Q: What are the target and the starting design?

The target, a Campylobacter beta-lactamase: MRKVILCLILVFNVGFSLDFDKTLDGCIVKSDEKACLKLSAYLEKECENANEAKCFLFADMLQRGLGVEKDVVRAFEIFNKGCENNVSESCYEASVHYLEGKGTSHSFEGSTVTLLKACDLGSKRACQILTYLPQE

The starting minibinder: MSKKRKKIAKLLKKRLKFLEKLAKKLKKLAKKFKKKRKKNPPGSPFYRLARKLMLFVYFQIDRFNEFAKRNGLYDEVNQ

The two are predicted to dock like this:
Amino acid sequence: MRKVILCLILVFNVGFSLDFDKTLDGCIVKSDEKACLKLSAYLEKECENANEAKCFLFADMLQRGLGVEKDVVRAFEIFNKGCENNVSESCYEASVHYLEGKGTSHSFEGSTVTLLKACDLGSKRACQILTYLPQE
Amino acid sequence: MSKKRKKIAKLLKKRLKFLEKLAKKLKKLAKKFKKKRKKNPPGSPFYRLARKLMLFVYFQIDRFNEFAKRNGLYDEVNQ
Repeated sequence: MRKVILCLILVFNVGFSLDFDKTLDGCIVKSDEKACLKLSAYLEKECENANEAKCFLFADMLQRGLGVEKDVVRAFEIFNKGCENNVSESCYEASVHYLEGKGTSHSFEGSTVTLLKACDLGSKRACQILTYLPQE
Repeated sequence: MSKKRKKIAKLLKKRLKFLEKLAKKLKKLAKKFKKKRKKNPPGSPFYRLARKLMLFVYFQIDRFNEFAKRNGLYDEVNQ
């Protein structure tokens, strides 16, 4: 009886994972509010489990207020931690937060340091911006 | 391409052309203020301001281009 209950829990969790692409499309492409609520709850749980790609997506939902109350402070904290863990797109977003003073104090130096790191980690977008910026 | 998509592409193209012109003007100003910064005493606050404004403009250009790419409008917008 314990093994049957454990198998049902595992099947339920697997089924939950299989719905991810539908939920993502419903929220991002179709702007379905219910899909956004499901997506944000799923991504928050995955971020708590140290899934860096899912943390990045959750922080993007936080800064936009999609399926969660908008929270730029929490979004910055997640993007900054992702940057510390060498996630290039998290460094790019942290750079924007530093430049605009969103969820952190305004810091041009923080913005340029994280932008350089994003470029070094393979962000073509960050590298292009740095190409056009006059050097100190 | 639908009439709605053509209208969106036209608005994006106009916005991007404006931002690129602004970036060019800011680059010229930054060069001017960089020369003043190298004088004694060092540094020009206007050079630092120009670099900050350029960074804002280039982030906006990137966001508009990414929007155009996601919607299949990039080539139309950047003709």

A: The minibinder lays its second helix across target helices and loops. Its Leu55 and Phe59 cover a hydrophobic patch around target Leu99, flanked by salt bridges from binder Arg51, Asp62 and Arg63 to target Glu136, Arg125 and Glu100. Every structure and outcome here is a prediction, with no measured affinity behind it.

Q: What do A30S and D62N do together?

A: Predicted affinity falls, and no reliable pose emerges. Binder Ala30 only grazed target Pro134, whereas Asp62 hydrogen-bonded to target Tyr92 and paired with Arg125. Asparagine lacks the charge for that pairing, a plausible cause, though the mutations are not separated.

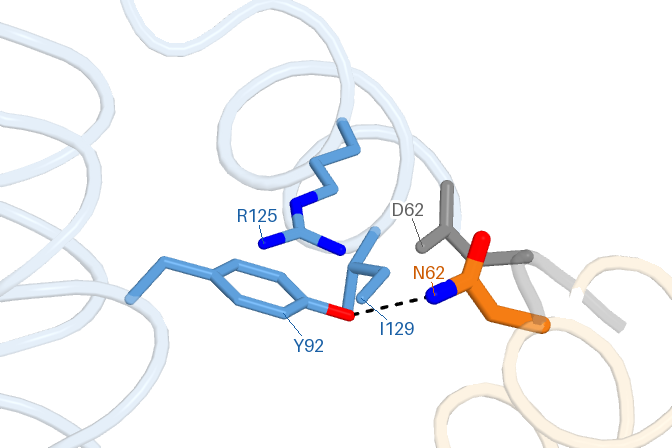
D62N near target Tyr92, Arg125 and Ile129, with the old side chain gray, the new one orange and target residues blue. Here and below, any dashes link polar atoms that lie close in one sampled model; the text goes by what most predictions agree on, which may be fewer bonds.

Q: How about F59Y with E66K?

A: The modelled interface deteriorates, leaving the pose uncertain. Binder Phe59 sat among target Tyr92, Ser95, Val96, Leu99, Leu115 and Ile129, a mostly nonpolar pocket that may not accommodate a hydroxyl. Lys66 could also be repelled by target Arg125, which Glu66 touched.

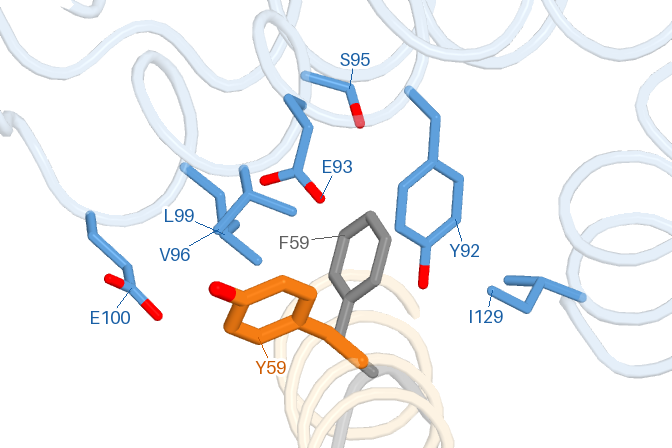
F59Y with target residues including Tyr92, Val96, Leu99 and Ile129.

Q: And Y47F with K52E?

A: Predicted affinity rises sharply, making this variant the current lead. Binder Phe47 still touches target Pro134 and Glu136 but gives up tyrosine's hydrogen bond to the Gln135 backbone. Glu52 keeps the contact with target Phe108 and adds a hydrogen bond to His106. Elsewhere, binder Arg37 pairs with target Glu136 and Arg48 reaches Phe108, so the gain may be spread over several contacts.

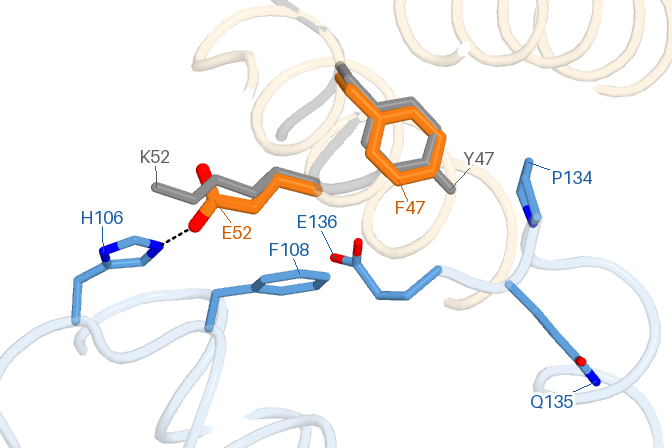
Y47F and K52E with target His106, Phe108, Pro134, Gln135 and Glu136.

Q: What happens with A30P and F59V?

A: This variant is expected to be a weaker binder than the current lead. Val59 reaches only target Leu99 and Ile129, suggesting an underfilled pocket, while proline may disturb the binder's first helix. The pose shifts, and binder Lys34 and Arg37 lose their links to target Gln135 and Glu136.

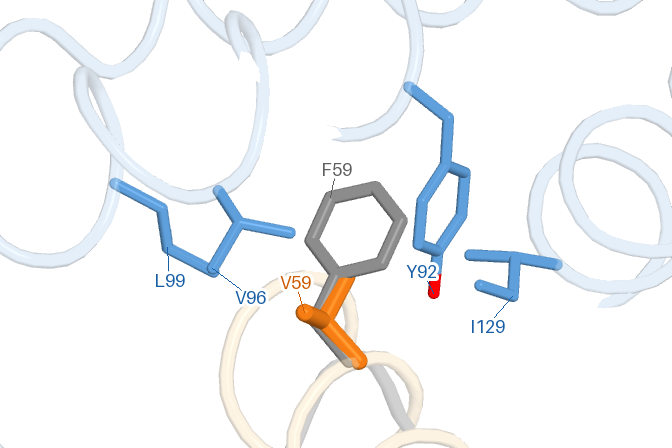
F59V with target Tyr92, Val96, Leu99 and Ile129, the old binder laid onto the new pose.

Q: What about A30S with F56K?

A: The pair is predicted to be strongly deleterious. Binder Ser30 touches target Pro134 as alanine did. Lys56 stays on target Leu99 but loses phenylalanine's contact with Glu100, and binder Arg37 loses its salt bridge. A charge beside the hydrophobic patch may be costly, although serine could share the blame.

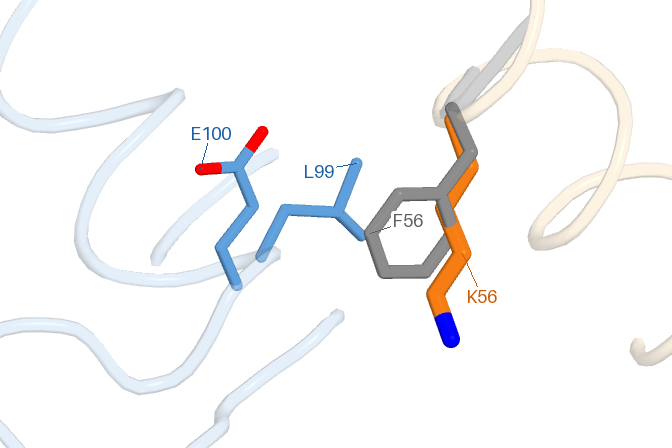
F56K beside target Leu99 and Glu100.

Q: How do A30I and D62Q fare?

A: The modelled interface deteriorates. Binder Ile30 keeps the contact with target Pro134. Gln62 still touches target Arg125, but without the salt bridge or the hydrogen bond to Tyr92, and binder Arg37 also loses its pairing. Both neutral replacements for Asp62 suggest that its charge matters, though each comes with a mutation at position 30.

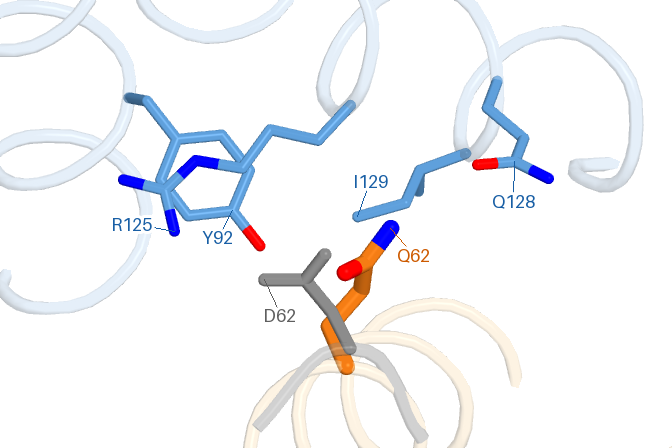
D62Q with target Tyr92, Arg125, Gln128 and Ile129.

Q: What is the effect of K34H with F59L?

A: Predicted affinity falls steeply, with no dependable pose. Binder Lys34 hydrogen-bonded to the backbone of target Gln135 and Glu136, which the shorter histidine may not reach. Leucine is hydrophobic but may fill the pocket less well than Phe59's ring.

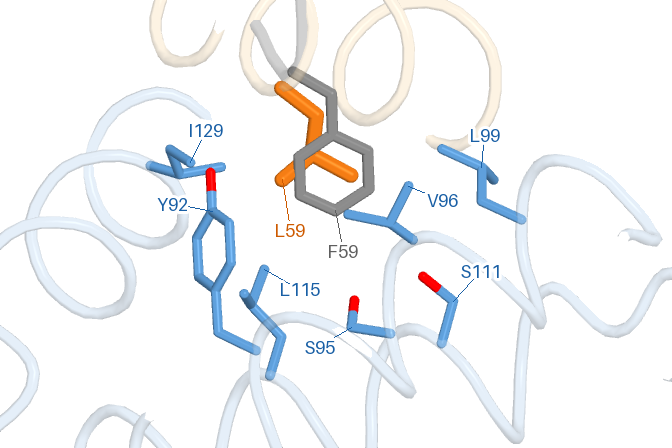
F59L among target residues including Tyr92, Val96, Leu99 and Leu115.

Q: And Y58L alone?

A: The modelled interface improves, and this becomes the current lead. Binder Leu58 lies against target Ile129 and Tyr132 just as tyrosine did. Binder Met54 gains contacts with target Tyr132 and Leu133, and Glu66 returns to Arg125, though Phe47 and Leu55 lose some packing. The smaller side chain perhaps lets its neighbors settle closer.

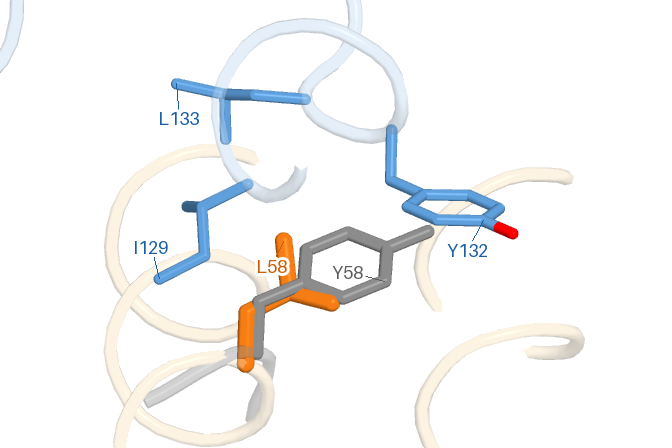
Y58L with target Ile129, Tyr132 and Leu133.

Q: What do K27H and R51L do?

A: Together they are predicted to be about neutral, so the current lead stays. Binder Leu51 touches target Phe108 and Pro134 but loses arginine's salt bridge to Glu136 and hydrogen bond to the Pro134 backbone. Binder His27 bonds to the backbone of target Tyr132, which Lys27 only brushed, and Arg48 pairs with target Glu109. These gains may offset the losses.

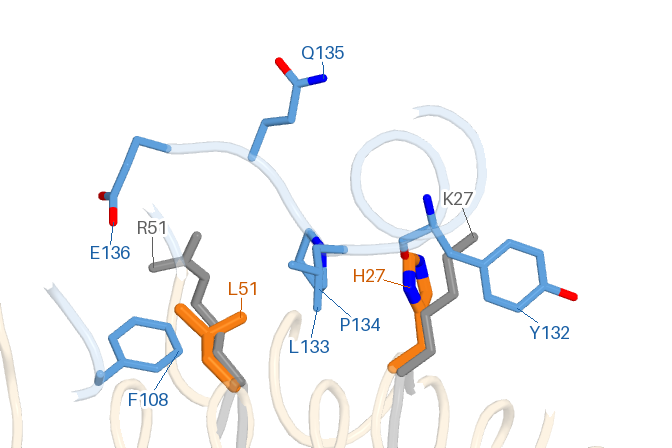
R51L and K27H with target residues including Phe108, Tyr132, Pro134 and Glu136.

Q: How does L55W fare?

A: A much weaker binder is expected, and the model cannot place it with confidence. Binder Leu55 fitted against target Leu99 and Phe108, where tryptophan's double ring is probably too bulky.

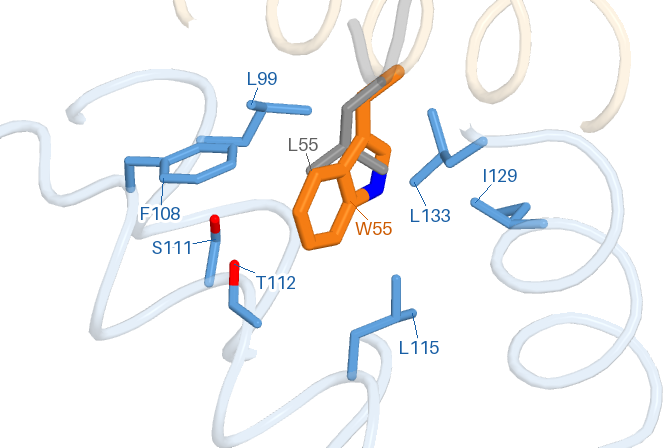
L55W among target residues including Leu99, Phe108 and Leu133.

Q: What about L55G with F59M?

A: The modelled interface deteriorates badly, and no clear pose remains. Glycine removes the binder side chain that met target Leu99 and Phe108, and tends to destabilize helices. Methionine replaces the rigid ring in the adjoining pocket with a flexible chain. Either could be responsible.

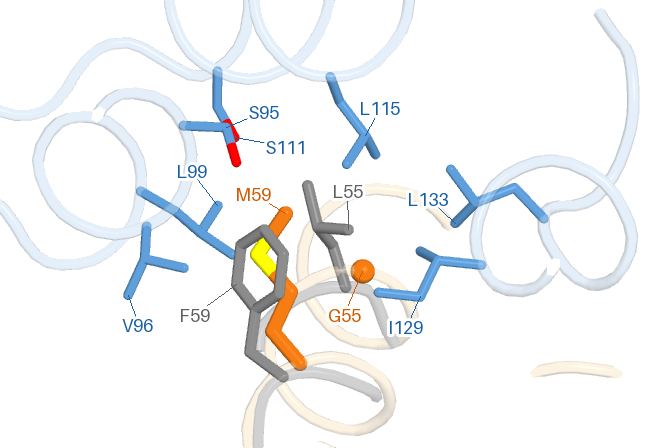
F59M and L55G with target residues including Val96, Leu99, Leu115 and Ile129.

Q: And S44A with E52M?

A: Predicted affinity rises, and both mutations pass into the current lead. Binder Met52 stays against target Phe108 without glutamate's hydrogen bond to His106, so that bond appears dispensable. Position 44 has no consistent target contact before or after. Methionine may suit the aromatic neighbor and alanine may steady the helix, but their shares are unknown.

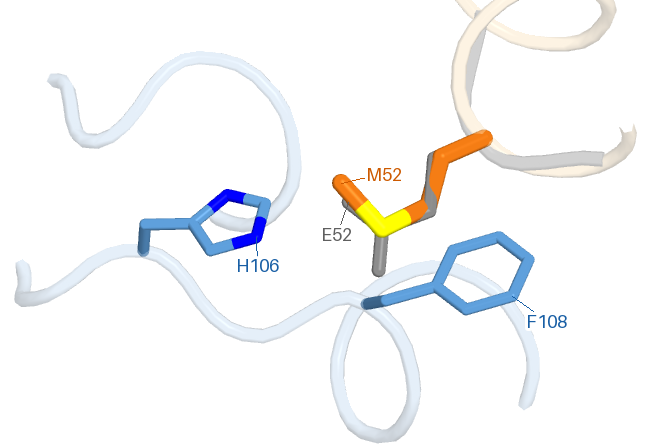
E52M beside target His106 and Phe108.

Q: What happens with K27Q and F56H?

A: The pair is predicted to be beneficial and gives the new current lead. Binder Gln27, like lysine, only skims target Tyr132 and Pro134. His56 keeps target Leu99 and loses Glu100, as Lys56 did, so that loss alone cannot explain the earlier decline. Binder Arg51 adds packing on target Glu136 and Asp62 on Ile129, while Met54 leaves Tyr132. These small shifts do not clearly explain the gain.

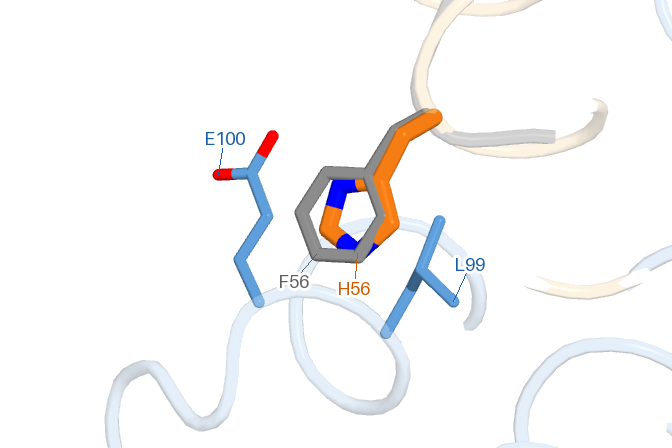
F56H beside target Leu99 and Glu100.

Q: What does R37H do?

A: It is expected to give a weaker binder. Arg37, in the binder's loop, formed a salt bridge with target Glu136, whereas histidine makes no lasting contact. Binder Arg51 also loses its packing on Glu136. Arginine's reach and charge probably both help here.

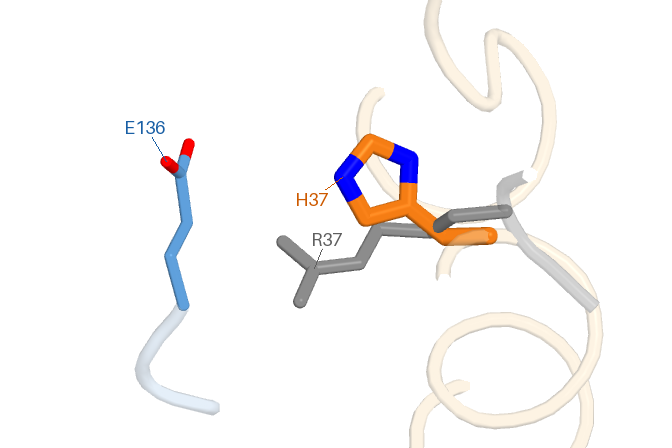
R37H near target Glu136.

Q: How about R51E with F59L?

A: Predicted affinity falls sharply, and the pose becomes unreliable. Glu51 puts a negative charge where the binder's arginine paired with target Glu136, inviting repulsion. Leu59 again removes the ring from the pocket, so the charge reversal cannot be blamed alone.

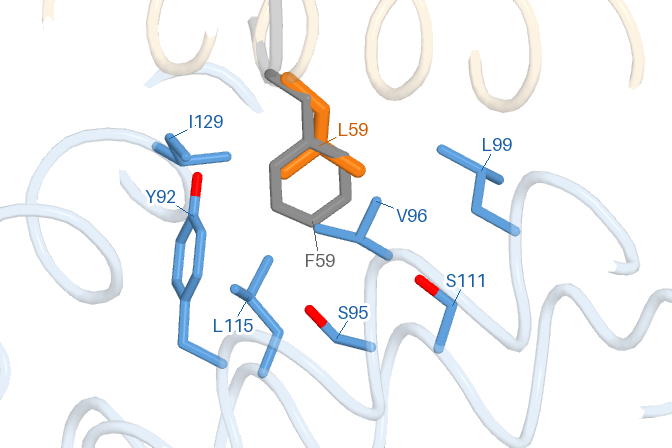
F59L with target residues including Ser95, Val96, Leu99 and Ile129.

Q: And L55E?

A: This mutation is predicted to be highly deleterious, with no trustworthy pose. It puts a carboxylate where binder Leu55 met target Leu99 and Phe108, and burying a charge among such nonpolar groups is likely to be costly.

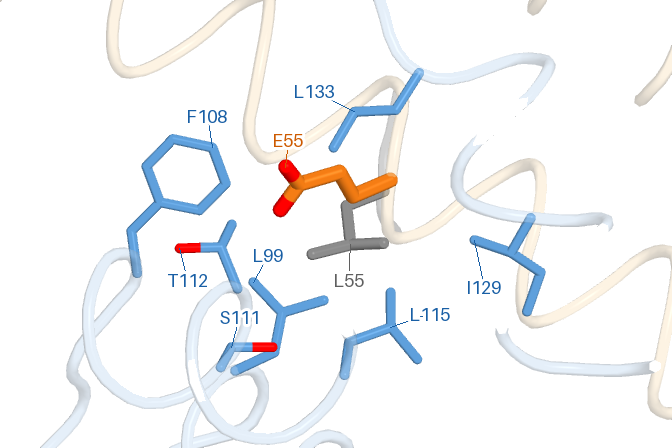
L55E with target residues including Leu99, Phe108 and Leu115, the variant laid onto the earlier design's pose.

Q: Which design comes out best overall?

A: The one carrying K27Q, S44A, Y47F, K52M, F56H and Y58L. Its modelled interface is confident, and it is expected to be a much stronger binder than the starting design.

Its sequence: MSKKRKKIAKLLKKRLKFLEKLAKKLQKLAKKFKKKRKKNPPGAPFFRLARMLMLHVLFQIDRFNEFAKRNGLYDEVNQ

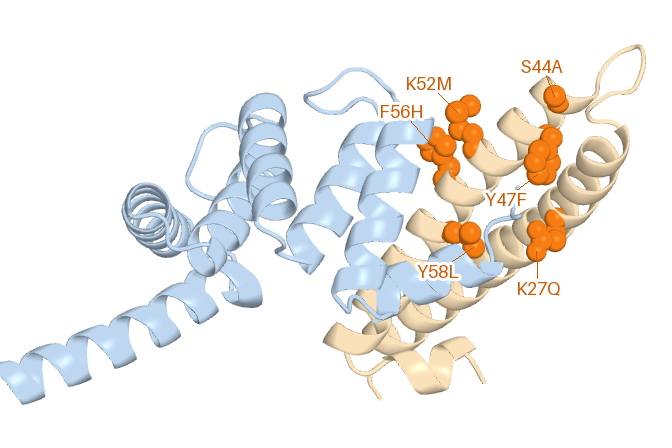
The whole final complex, with the target pale blue, the binder pale orange and side chains that differ from the start as orange spheres.

Q: What does this target want from a binder?

A: The predictions favor a closely fitted hydrophobic center: binder Leu55 against target Leu99 and Phe108, Phe59 in the pocket lined by Tyr92, Val96 and Leu115, and leucine rather than tyrosine at 58, against Ile129 and Tyr132. Extra bulk or negative charge at 55 is best avoided. Every variant replacing Phe59 fares worse, though each carries a second mutation.

Around that center they favor complementary charges: binder Arg37 at target Glu136 and, less certainly, Asp62 at Arg125 and Tyr92. Binder Arg48, Arg51 and Arg63 also pair with target glutamates, and Lys34 holds the Gln135 backbone. Leucine at 51 is tolerated alongside His27, while glutamate there looks risky. The rim allows more freedom, with Phe47, Met52 and His56 each arriving in a favorable pair, though lysine at 56 is suspect.